Substitutions in an antibody Fv against a Paracoccus DUF3253 domain-containing protein

Target sequence: MPALLEDPARCRHAQPSRHLRALRRGPGVNDDDLRGAILARVAGLRAGTSLCPSQVARDLAEDWRPLMTPLRRVALEMAGQGRIAVTQKGRPAGPDPRGPIRLGRV

Starting Fv, numbered sequentially along each chain: VH: QVQLVQSGAEVKKPGSSVKVSCKASGGNFSTLFISWVRQAPGQGLEWMGRIIPLLGRANYAQKFQGRVTITADKSTSTAYMELSSLRSEDTAVYYCARLGNITDEDHDDEPEHVWGQGTAVTVSS VL: DIQMTQSPSSLSASVGDRVTITCRASQSVLDFLSWYQQKPGKAPKLLIYAASNLMSGVPSRFSGSGSGTDFTLTITSLQPEDFATYYCQQSFSASWTFGQGTKVEIK

Here is the predicted structure of the unmutated complex.
């Protein structure tokens, strides 16, 4: 219960539609675009701060929700490479986290 | 602090193009999201588009799609906006801006907001 | 693009008056809504971000409220320096939009 309350407040705007993701071909945004956009936002963060992945998706496209699944995958890959931090409830996320994540600087 | 300095006023003929520059100083240019906003005399603000210099990727307002090109030169920390096929209704002041847009609920940081001084563009016969 | 519609387009008011300006989005922008003040010959100045958060240095007589599609800017006691044009702006989508503006004039 405490974990759910903390997570909704941190990413209350990131509500992907599963239907749209299943039906779409790629939106013209590739993995390199996603990595670059993540880095652009993360590099602009003050030390000790984080942001919701939906901000990166909304930077890239008007119809941003279909980007959330590939963005999450790319973010977790980058975290595994040590390029960014991925957290949940202020703690480092595992390799296959459930629920909302936050993006931060290493 | 980020500062944005724009190129000087221009007078153009209909059918021509204009390219306005916006030189940024302070901050990390590659991660500065730079918007272009115009304002015709006595009229409201119109957002034209934005660039993410790290990507070289721009997004455009539907109204300007096809006529506007926004670019960035990281080596000179300068963003550019080019508007083609000019008409008299394109007479306006053109601003570049670093617009604040996001509150991160985990952080009590105010969004950065900085405007260039504006570039007057007059389109007349 | 998300349409932003302000009401009224202009209003006349006296010093000390309470002023209310509304902004309606054509689809939800959650709380990604900003309010700007612009005086003649000047670039716009950001007053409020994320619908309700005041920028540093903005007087407490300014307040913002709303979420989703309906937003309000309120000035509780209008001062001489508040006569200006006010704009809402959404930053939810990749293509941002401004409202058409509300001019606040001396009665």
């Amino acid at each position: 219960m405490p974990a759910l309350l903390e997570d909704p407040a941190r990413c209350r705007h990131a509500q992907p539609s599963r239907h749209l993701r299943a039906l779409r071909r790629g939106p013209g945004v590739n993995d390199d675009d996603l990595r670059g956009a993540i880095l652009a936002r993360v590099a602009g963060l003050r030390a000790g701060t984080s942001l919701c992945p939906s901000q990166v998706a909304r930077d890239l496209a008007e119809d941003w929700r279909p980007l959330m699944t590939p963005l999450r995958r790319v973010a977790l890959e980058m975290a595994g490479q040590g390029r960014i931090a991925v957290t949940q409830k202020g703690r480092p996320a595992g390799p296959d986290p459930r629920g909302p994540i936050r993006l931060g600087r290493v | 602090q980020v500062q944005l300095v724009q190129s000087g006023a221009e007078v153009k003929k209909p059918g021509s193009s204009v390219k306005v520059s916006c030189k940024a100083s302070g901050g990390n240019f590659s991660t500065l999201f730079i918007s272009w906003v115009r304002q015709a005399p006595g009229q409201g603000l119109e957002w034209m588009g934005r660039i993410i210099p790290l990507l070289g990727r721009a997004n455009y307002a539907q109204k300007f799609q096809g006529r506007v090109t926004i670019t960035a030169d990281k080596s000179t920390s300068t963003a550019y906006m080019e508007l083609s096929s000019l008409r008299s209704e394109d007479t306006a002041v053109y601003y570049c801006a670093r617009l604040g847009n996001i509150t991160d609920e985990d952080h009590d940081d105010e969004p950065e907001h900085v405007w260039g001084q504006g570039t007057a563009v007059t389109v007349s016969s | 693009d998300i349409q932003m519609t302000q009401s009224p387009s202009s209003l006349s008011a006296s010093v000390g008056d309470r002023v209310t300006i509304t902004c309606r989005a054509s689809q939800s922008v959650l709380d990604f809504l900003s309010w700007y003040q612009q005086k003649p010959g000047k670039a716009p100045k950001l007053l409020i971000y994320a619908a309700s958060n005041l920028m540093s240095g903005v007087p407490s007589r300014f307040s913002g409220s709303g979420s989703g599609t309906d937003f309000t800017l309120t000035i509780t006691s209008l001062q001489p320096e508040d006569f200006a044009t006010y704009y809402c702006q959404q930053s939810f989508s990749a293509s941002w939009t401004f409202g058409q503006g509300t001019k606040v004039e001396i009665k």

All structures and outcomes here were predicted by computer, and none was measured.

1. Changing light phenylalanine 32 to valine, in CDR-L1, ranked worse than the starting template. Phe32 had packed against target His13 and Arg58, whereas the variant could not be placed reliably. Valine probably lacked the reach and flat face of a ring. The template stood.

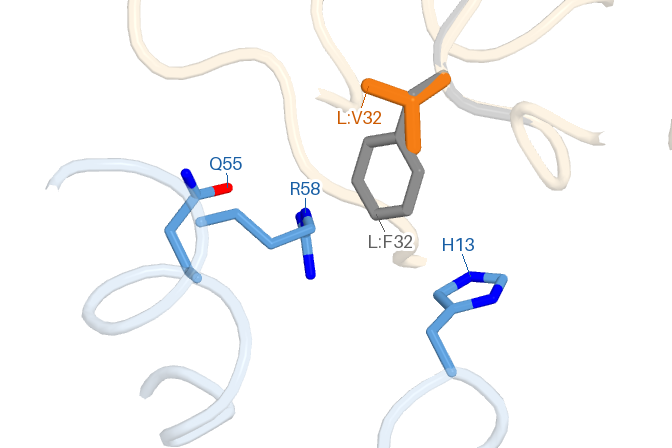
Light phenylalanine 32 to valine, overlaid on the template pose near target His13, Gln55 and Arg58, with the old side chain gray, the new orange and the target blue. Here and below, any dashes link polar atoms that lie close in one sampled model; the discussion ignores those that don't recur across predictions.

2. Heavy phenylalanine 33 to tyrosine, in CDR-H1, brought a large predicted loss. Phe33 had rested on the target's helical residues Ala40, Arg41 and Asp59. No dependable pose emerged with tyrosine, suggesting little room for its hydroxyl, and phenylalanine stayed.

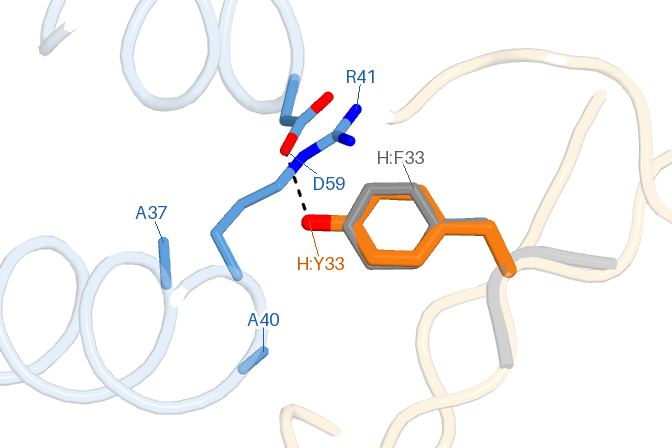
Heavy phenylalanine 33 to tyrosine, with target Ala37, Ala40, Arg41 and Asp59.

3. Two CDR-H2 substitutions, heavy arginine 50 to tyrosine and leucine 55 to tyrosine, ranked far worse and were discarded. Arg50 had hydrogen-bonded to the backbone of target Asp59, and Leu55 had lain against Gly36 and Ala37. The variant's placement was uncertain; a lost bond or a ring crowding the helix could have been responsible.

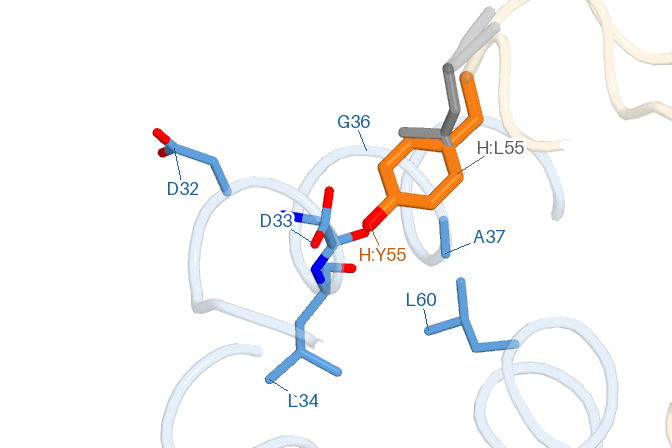
Heavy leucine 55 to tyrosine, overlaid on the template pose near target Asp33, Gly36 and Ala37.

4. Heavy threonine 103 to aspartate (CDR-H3), with light leucine 30 to aspartate (CDR-L1), was predicted to improve binding greatly. Thr103 had lacked a stable partner, but Asp103 formed a salt bridge with target Arg12 and a backbone hydrogen bond to Gln55. Light position 30 traded packing on target His13 for a salt bridge with Arg65. Acids plausibly suited this arginine-rich surface, although their shares could not be separated. This variant became the template.

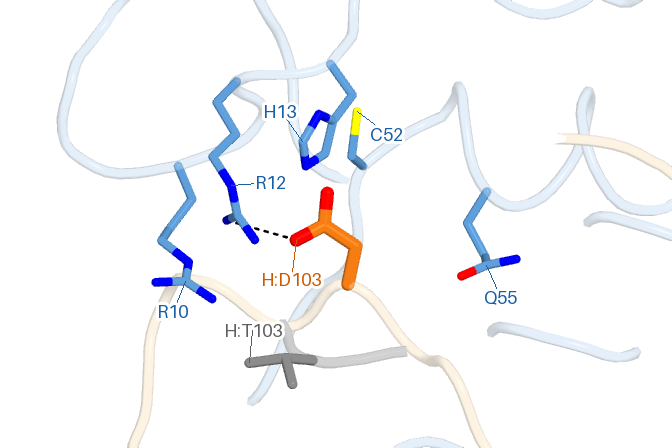
Heavy threonine 103 to aspartate, with target Arg12, His13 and Gln55.

5. Light alanine 94 to leucine, in CDR-L3, ranked far worse and was dropped. Ala94 had packed on target Ala61 and made backbone-to-backbone hydrogen bonds with Arg58 and Ala61. Leucine gave no trustworthy pose, perhaps because such close pairing needs a small side chain.

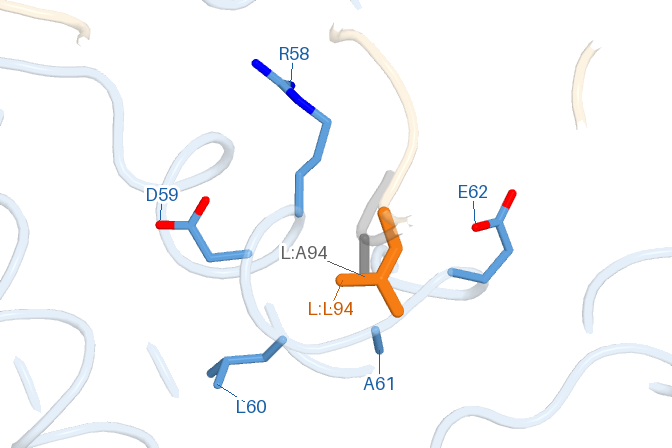
Light alanine 94 to leucine, with target Arg58 through Glu62.

6. Light serine 93 to threonine, also in CDR-L3, was predicted to impair binding. Threonine kept serine's hydrogen bond and packing with target Glu62 and also reached Trp64. However, light Phe92 lost its backbone bond to target Arg58, heavy Asp103 its bond to Gln55, and light Asp30 its bridge to Arg65. The extra methyl may have shifted the fit, and serine was retained.

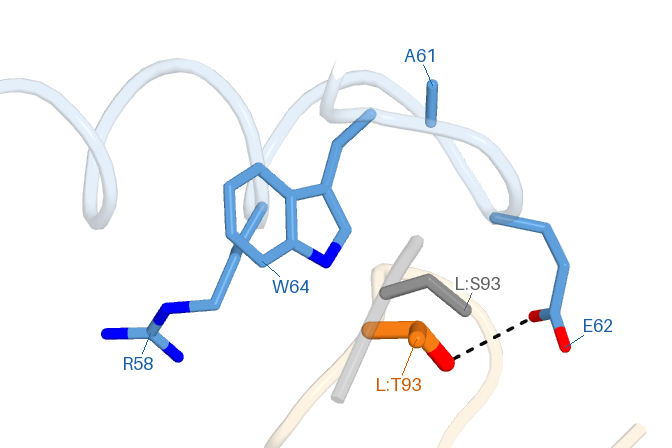
Light serine 93 to threonine, with target Arg58, Glu62 and Trp64.

7. Heavy leucine 55 to isoleucine, in CDR-H2, gave a predicted gain and became the template. Leucine had touched target Gly36 and Ala37, isoleucine only Gly36. Heavy Leu54 now met Gly36 too, light Phe92 packed on target Arg58, and light Asp30 switched its bridge from Arg65 to Arg58. Heavy Asp103 lost target Gln55, and light Asp31 lost Arg12. Any benefit seemed to lie in this reseating rather than in the isoleucine's own contacts.

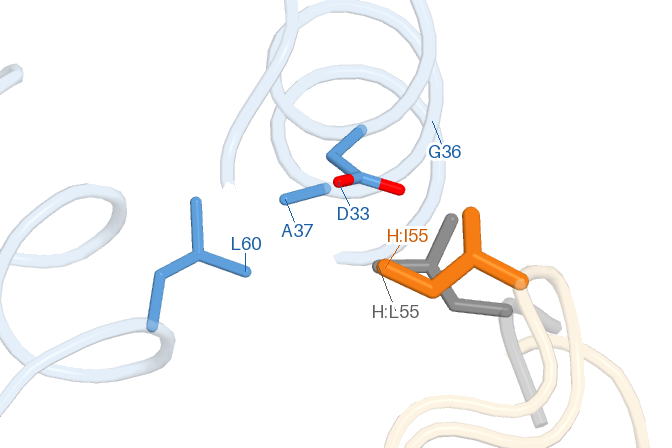
Heavy leucine 55 to isoleucine, with target Asp33, Gly36 and Ala37.

8. Heavy phenylalanine 33 to histidine, with heavy aspartate 106 to asparagine in CDR-H3, ranked worse and was set aside. His33 kept target Arg41 and Asp59 but lost Ala40, as did heavy Leu54. Position 106 exchanged packing on target Leu4 for a glancing contact with Thr49. The light Asp30–Arg58 bridge and Ala94–Ala61 backbone bond also disappeared. A polar ring may have suited Ala40 poorly, though neither substitution was isolated.

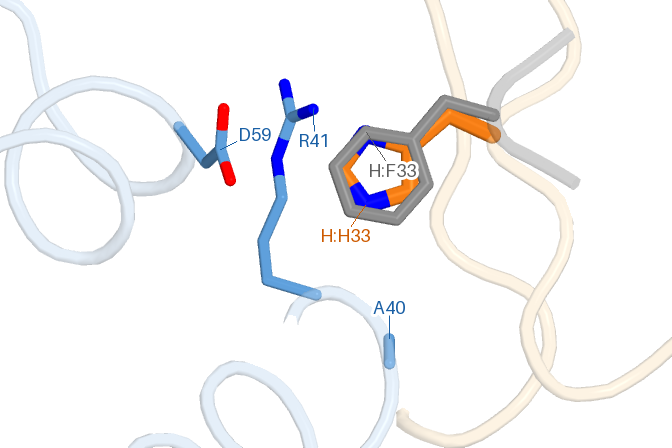
Heavy phenylalanine 33 to histidine, with target Ala40, Arg41 and Asp59.

9. Light alanine 94 to leucine, now on the Ile55 template, produced a large predicted loss. Leucine spread across target Asp59 through Glu62, but a backbone bond to Glu62 replaced alanine's pairing with Arg58 and Ala61. Light Ser93 lost target Glu62, and light Asp30 lost Arg58. New heavy-chain contacts with target Arg41 and Arg10 evidently did not compensate, so alanine remained.

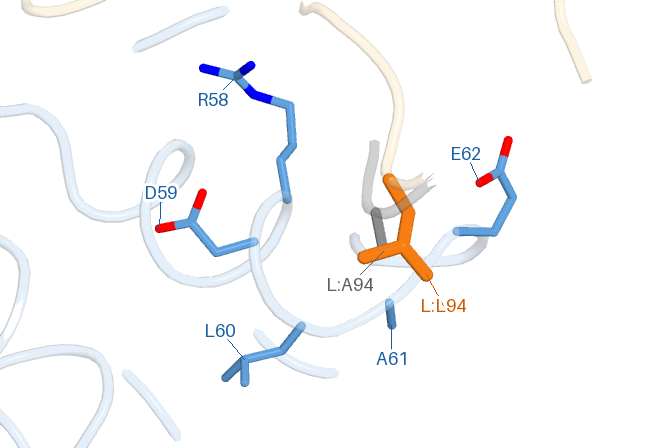
Light alanine 94 to leucine, with target Arg58 through Glu62.

10. Heavy aspartate 104 to serine (CDR-H3), with light phenylalanine 32 to tyrosine, left the ranking about level. Asp104 had only grazed target Arg102, and serine found no lasting partner. Tyr32 replaced packing on target Arg58 with hydrogen bonds to Gln55 and Arg58, while light Asp30 lost Arg58 and light Ser93 lost Glu62. These changes may have cancelled, and the template stood.

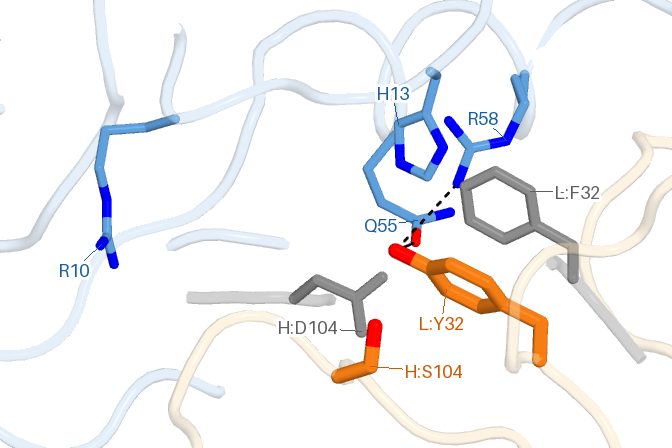
Light phenylalanine 32 to tyrosine and heavy aspartate 104 to serine, with target Arg10, Gln55 and Arg58.

11. Heavy aspartate 104 to glutamate made no appreciable predicted difference and was not adopted. The longer acid brushed target Arg41 instead of Arg102. Heavy Asp103 regained target Gln55, light Asp31 regained Arg12 and light Phe32 regained His13, while heavy Thr31 lost Ala40. Position 104 appeared peripheral.

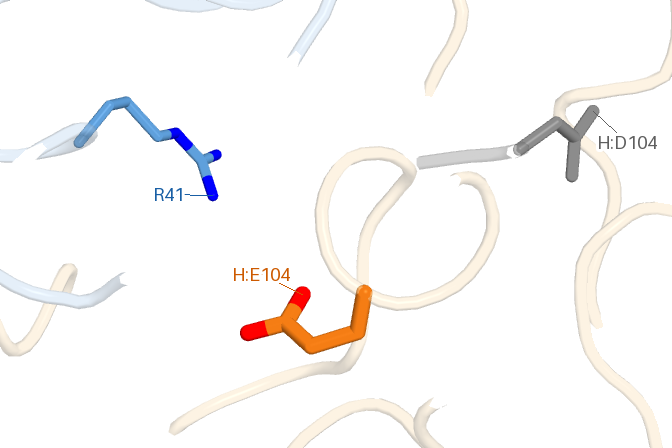
Heavy aspartate 104 to glutamate near target Arg41, with the template overlaid on the variant's pose.

12. Light phenylalanine 32 to tyrosine, alone, ranked about the same as the template. The ring still packed on target Arg58 and added a hydrogen bond to it, but the light Asp30–Arg58 bridge and light Ser93's contacts with Glu62 vanished again. The hydroxyl seemed merely to trade interactions, and phenylalanine was kept.

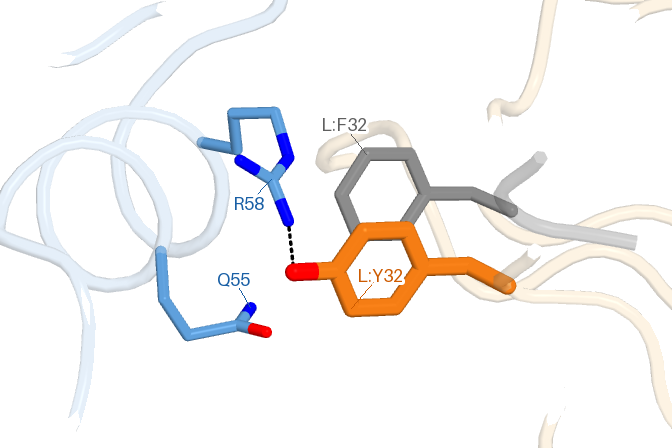
Light phenylalanine 32 to tyrosine, with target Gln55 and Arg58.

13. Heavy arginine 50 to tyrosine, leucine 54 to isoleucine (CDR-H2) and aspartate 106 to serine together ranked far worse and were abandoned. Arg50 had bonded to target Asp59, Leu54 had covered Gly36, Leu39 and Ala40, and Asp106 had touched Leu4. No credible pose remained. Tyr50 was shared with variant 3, making it a suspect without establishing the cause.

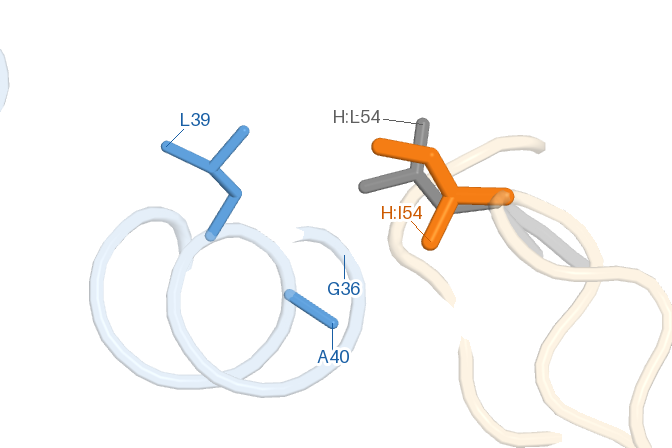
Heavy leucine 54 to isoleucine, with target Gly36, Leu39 and Ala40.

14. Heavy threonine 31 to isoleucine (CDR-H1), with aspartate 104 to serine and histidine 107 to threonine (both CDR-H3), was predicted to improve binding and became the template. Ile31 extended threonine's packing on target Ala40 to Ala43, a helix turn away. Ser104 gave up the faint Arg102 contact, and Thr107 skimmed target Glu6 where histidine had held nothing steadily. Covering two alanines with a nonpolar side chain was a plausible explanation, but no variant tested it alone.

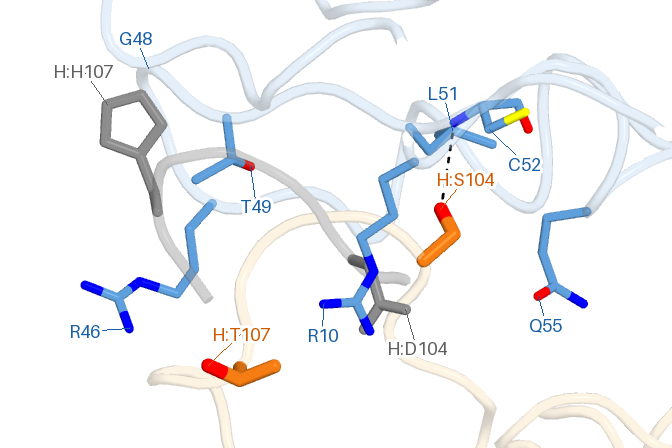
Heavy aspartate 104 to serine and histidine 107 to threonine, with target Arg10, Arg46 and Thr49.

15. Light phenylalanine 32 to tyrosine, on this template, ranked worse and was not kept. Tyrosine again added a hydrogen bond to the packing on target Arg58, and heavy Arg57 gained one to the Leu60 backbone. Light Asp30 lost its Arg58 bridge, and light Ser93 its packing on Glu62. The contacts did not explain why a previously neutral exchange now cost something.

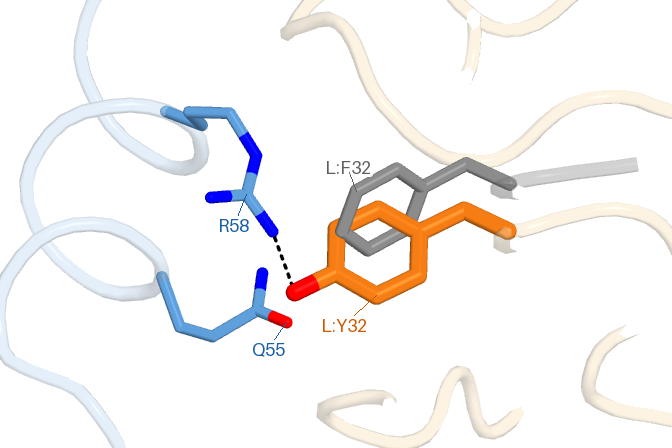
Light phenylalanine 32 to tyrosine, with target Gln55 and Arg58.

Variant 14 was the best overall, ranking far above the start with a confidently modelled interface. It carried heavy Ile31, Ile55, Asp103, Ser104 and Thr107, and light Asp30.

Final Fv: VH: QVQLVQSGAEVKKPGSSVKVSCKASGGNFSILFISWVRQAPGQGLEWMGRIIPLIGRANYAQKFQGRVTITADKSTSTAYMELSSLRSEDTAVYYCARLGNIDSEDTDDEPEHVWGQGTAVTVSS VL: DIQMTQSPSSLSASVGDRVTITCRASQSVDDFLSWYQQKPGKAPKLLIYAASNLMSGVPSRFSGSGSGTDFTLTITSLQPEDFATYYCQQSFSASWTFGQGTKVEIK

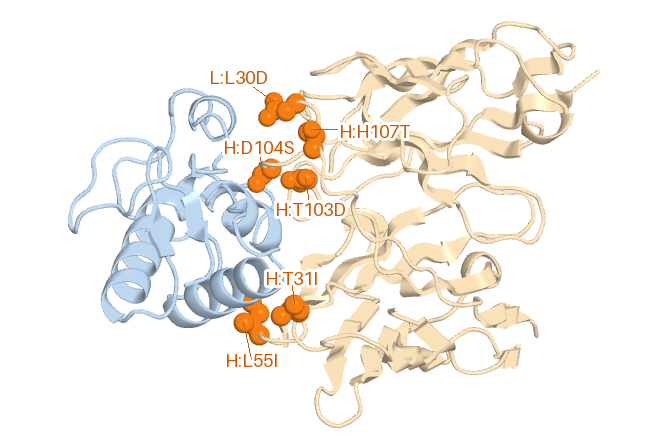
The whole final complex, with the target pale blue, the binder pale orange and substituted side chains as orange spheres.

The predictions favored nonpolar cover for target Gly36, Ala40 and Ala43, supplied by heavy Ile31, Phe33, Leu54 and Ile55. Beside that patch, heavy Arg50 bonded to the target Asp59 backbone and heavy Arg57 paired with Asp33. Target Arg58 and the loop after it were best met by light Phe32 and Phe92, with small residues at light 93 and 94 preserving the hydrogen bonds to Arg58, Ala61 and Glu62. Acids suited the target's arginines: light Asp30 met Arg58, heavy Glu105 met Arg102 and heavy Asp109 met Arg46. Heavy Asp103 arrived with the large gain but held no steady contact at the end, and heavy 104 seemed tolerant.

The predictions disfavored extra bulk at light 93 or 94, valine at light 32, tyrosine at heavy 33, and combinations replacing heavy Arg50 with tyrosine. Tyrosine at light 32 never helped, its new hydrogen bond to target Arg58 always coinciding with the loss of a salt bridge.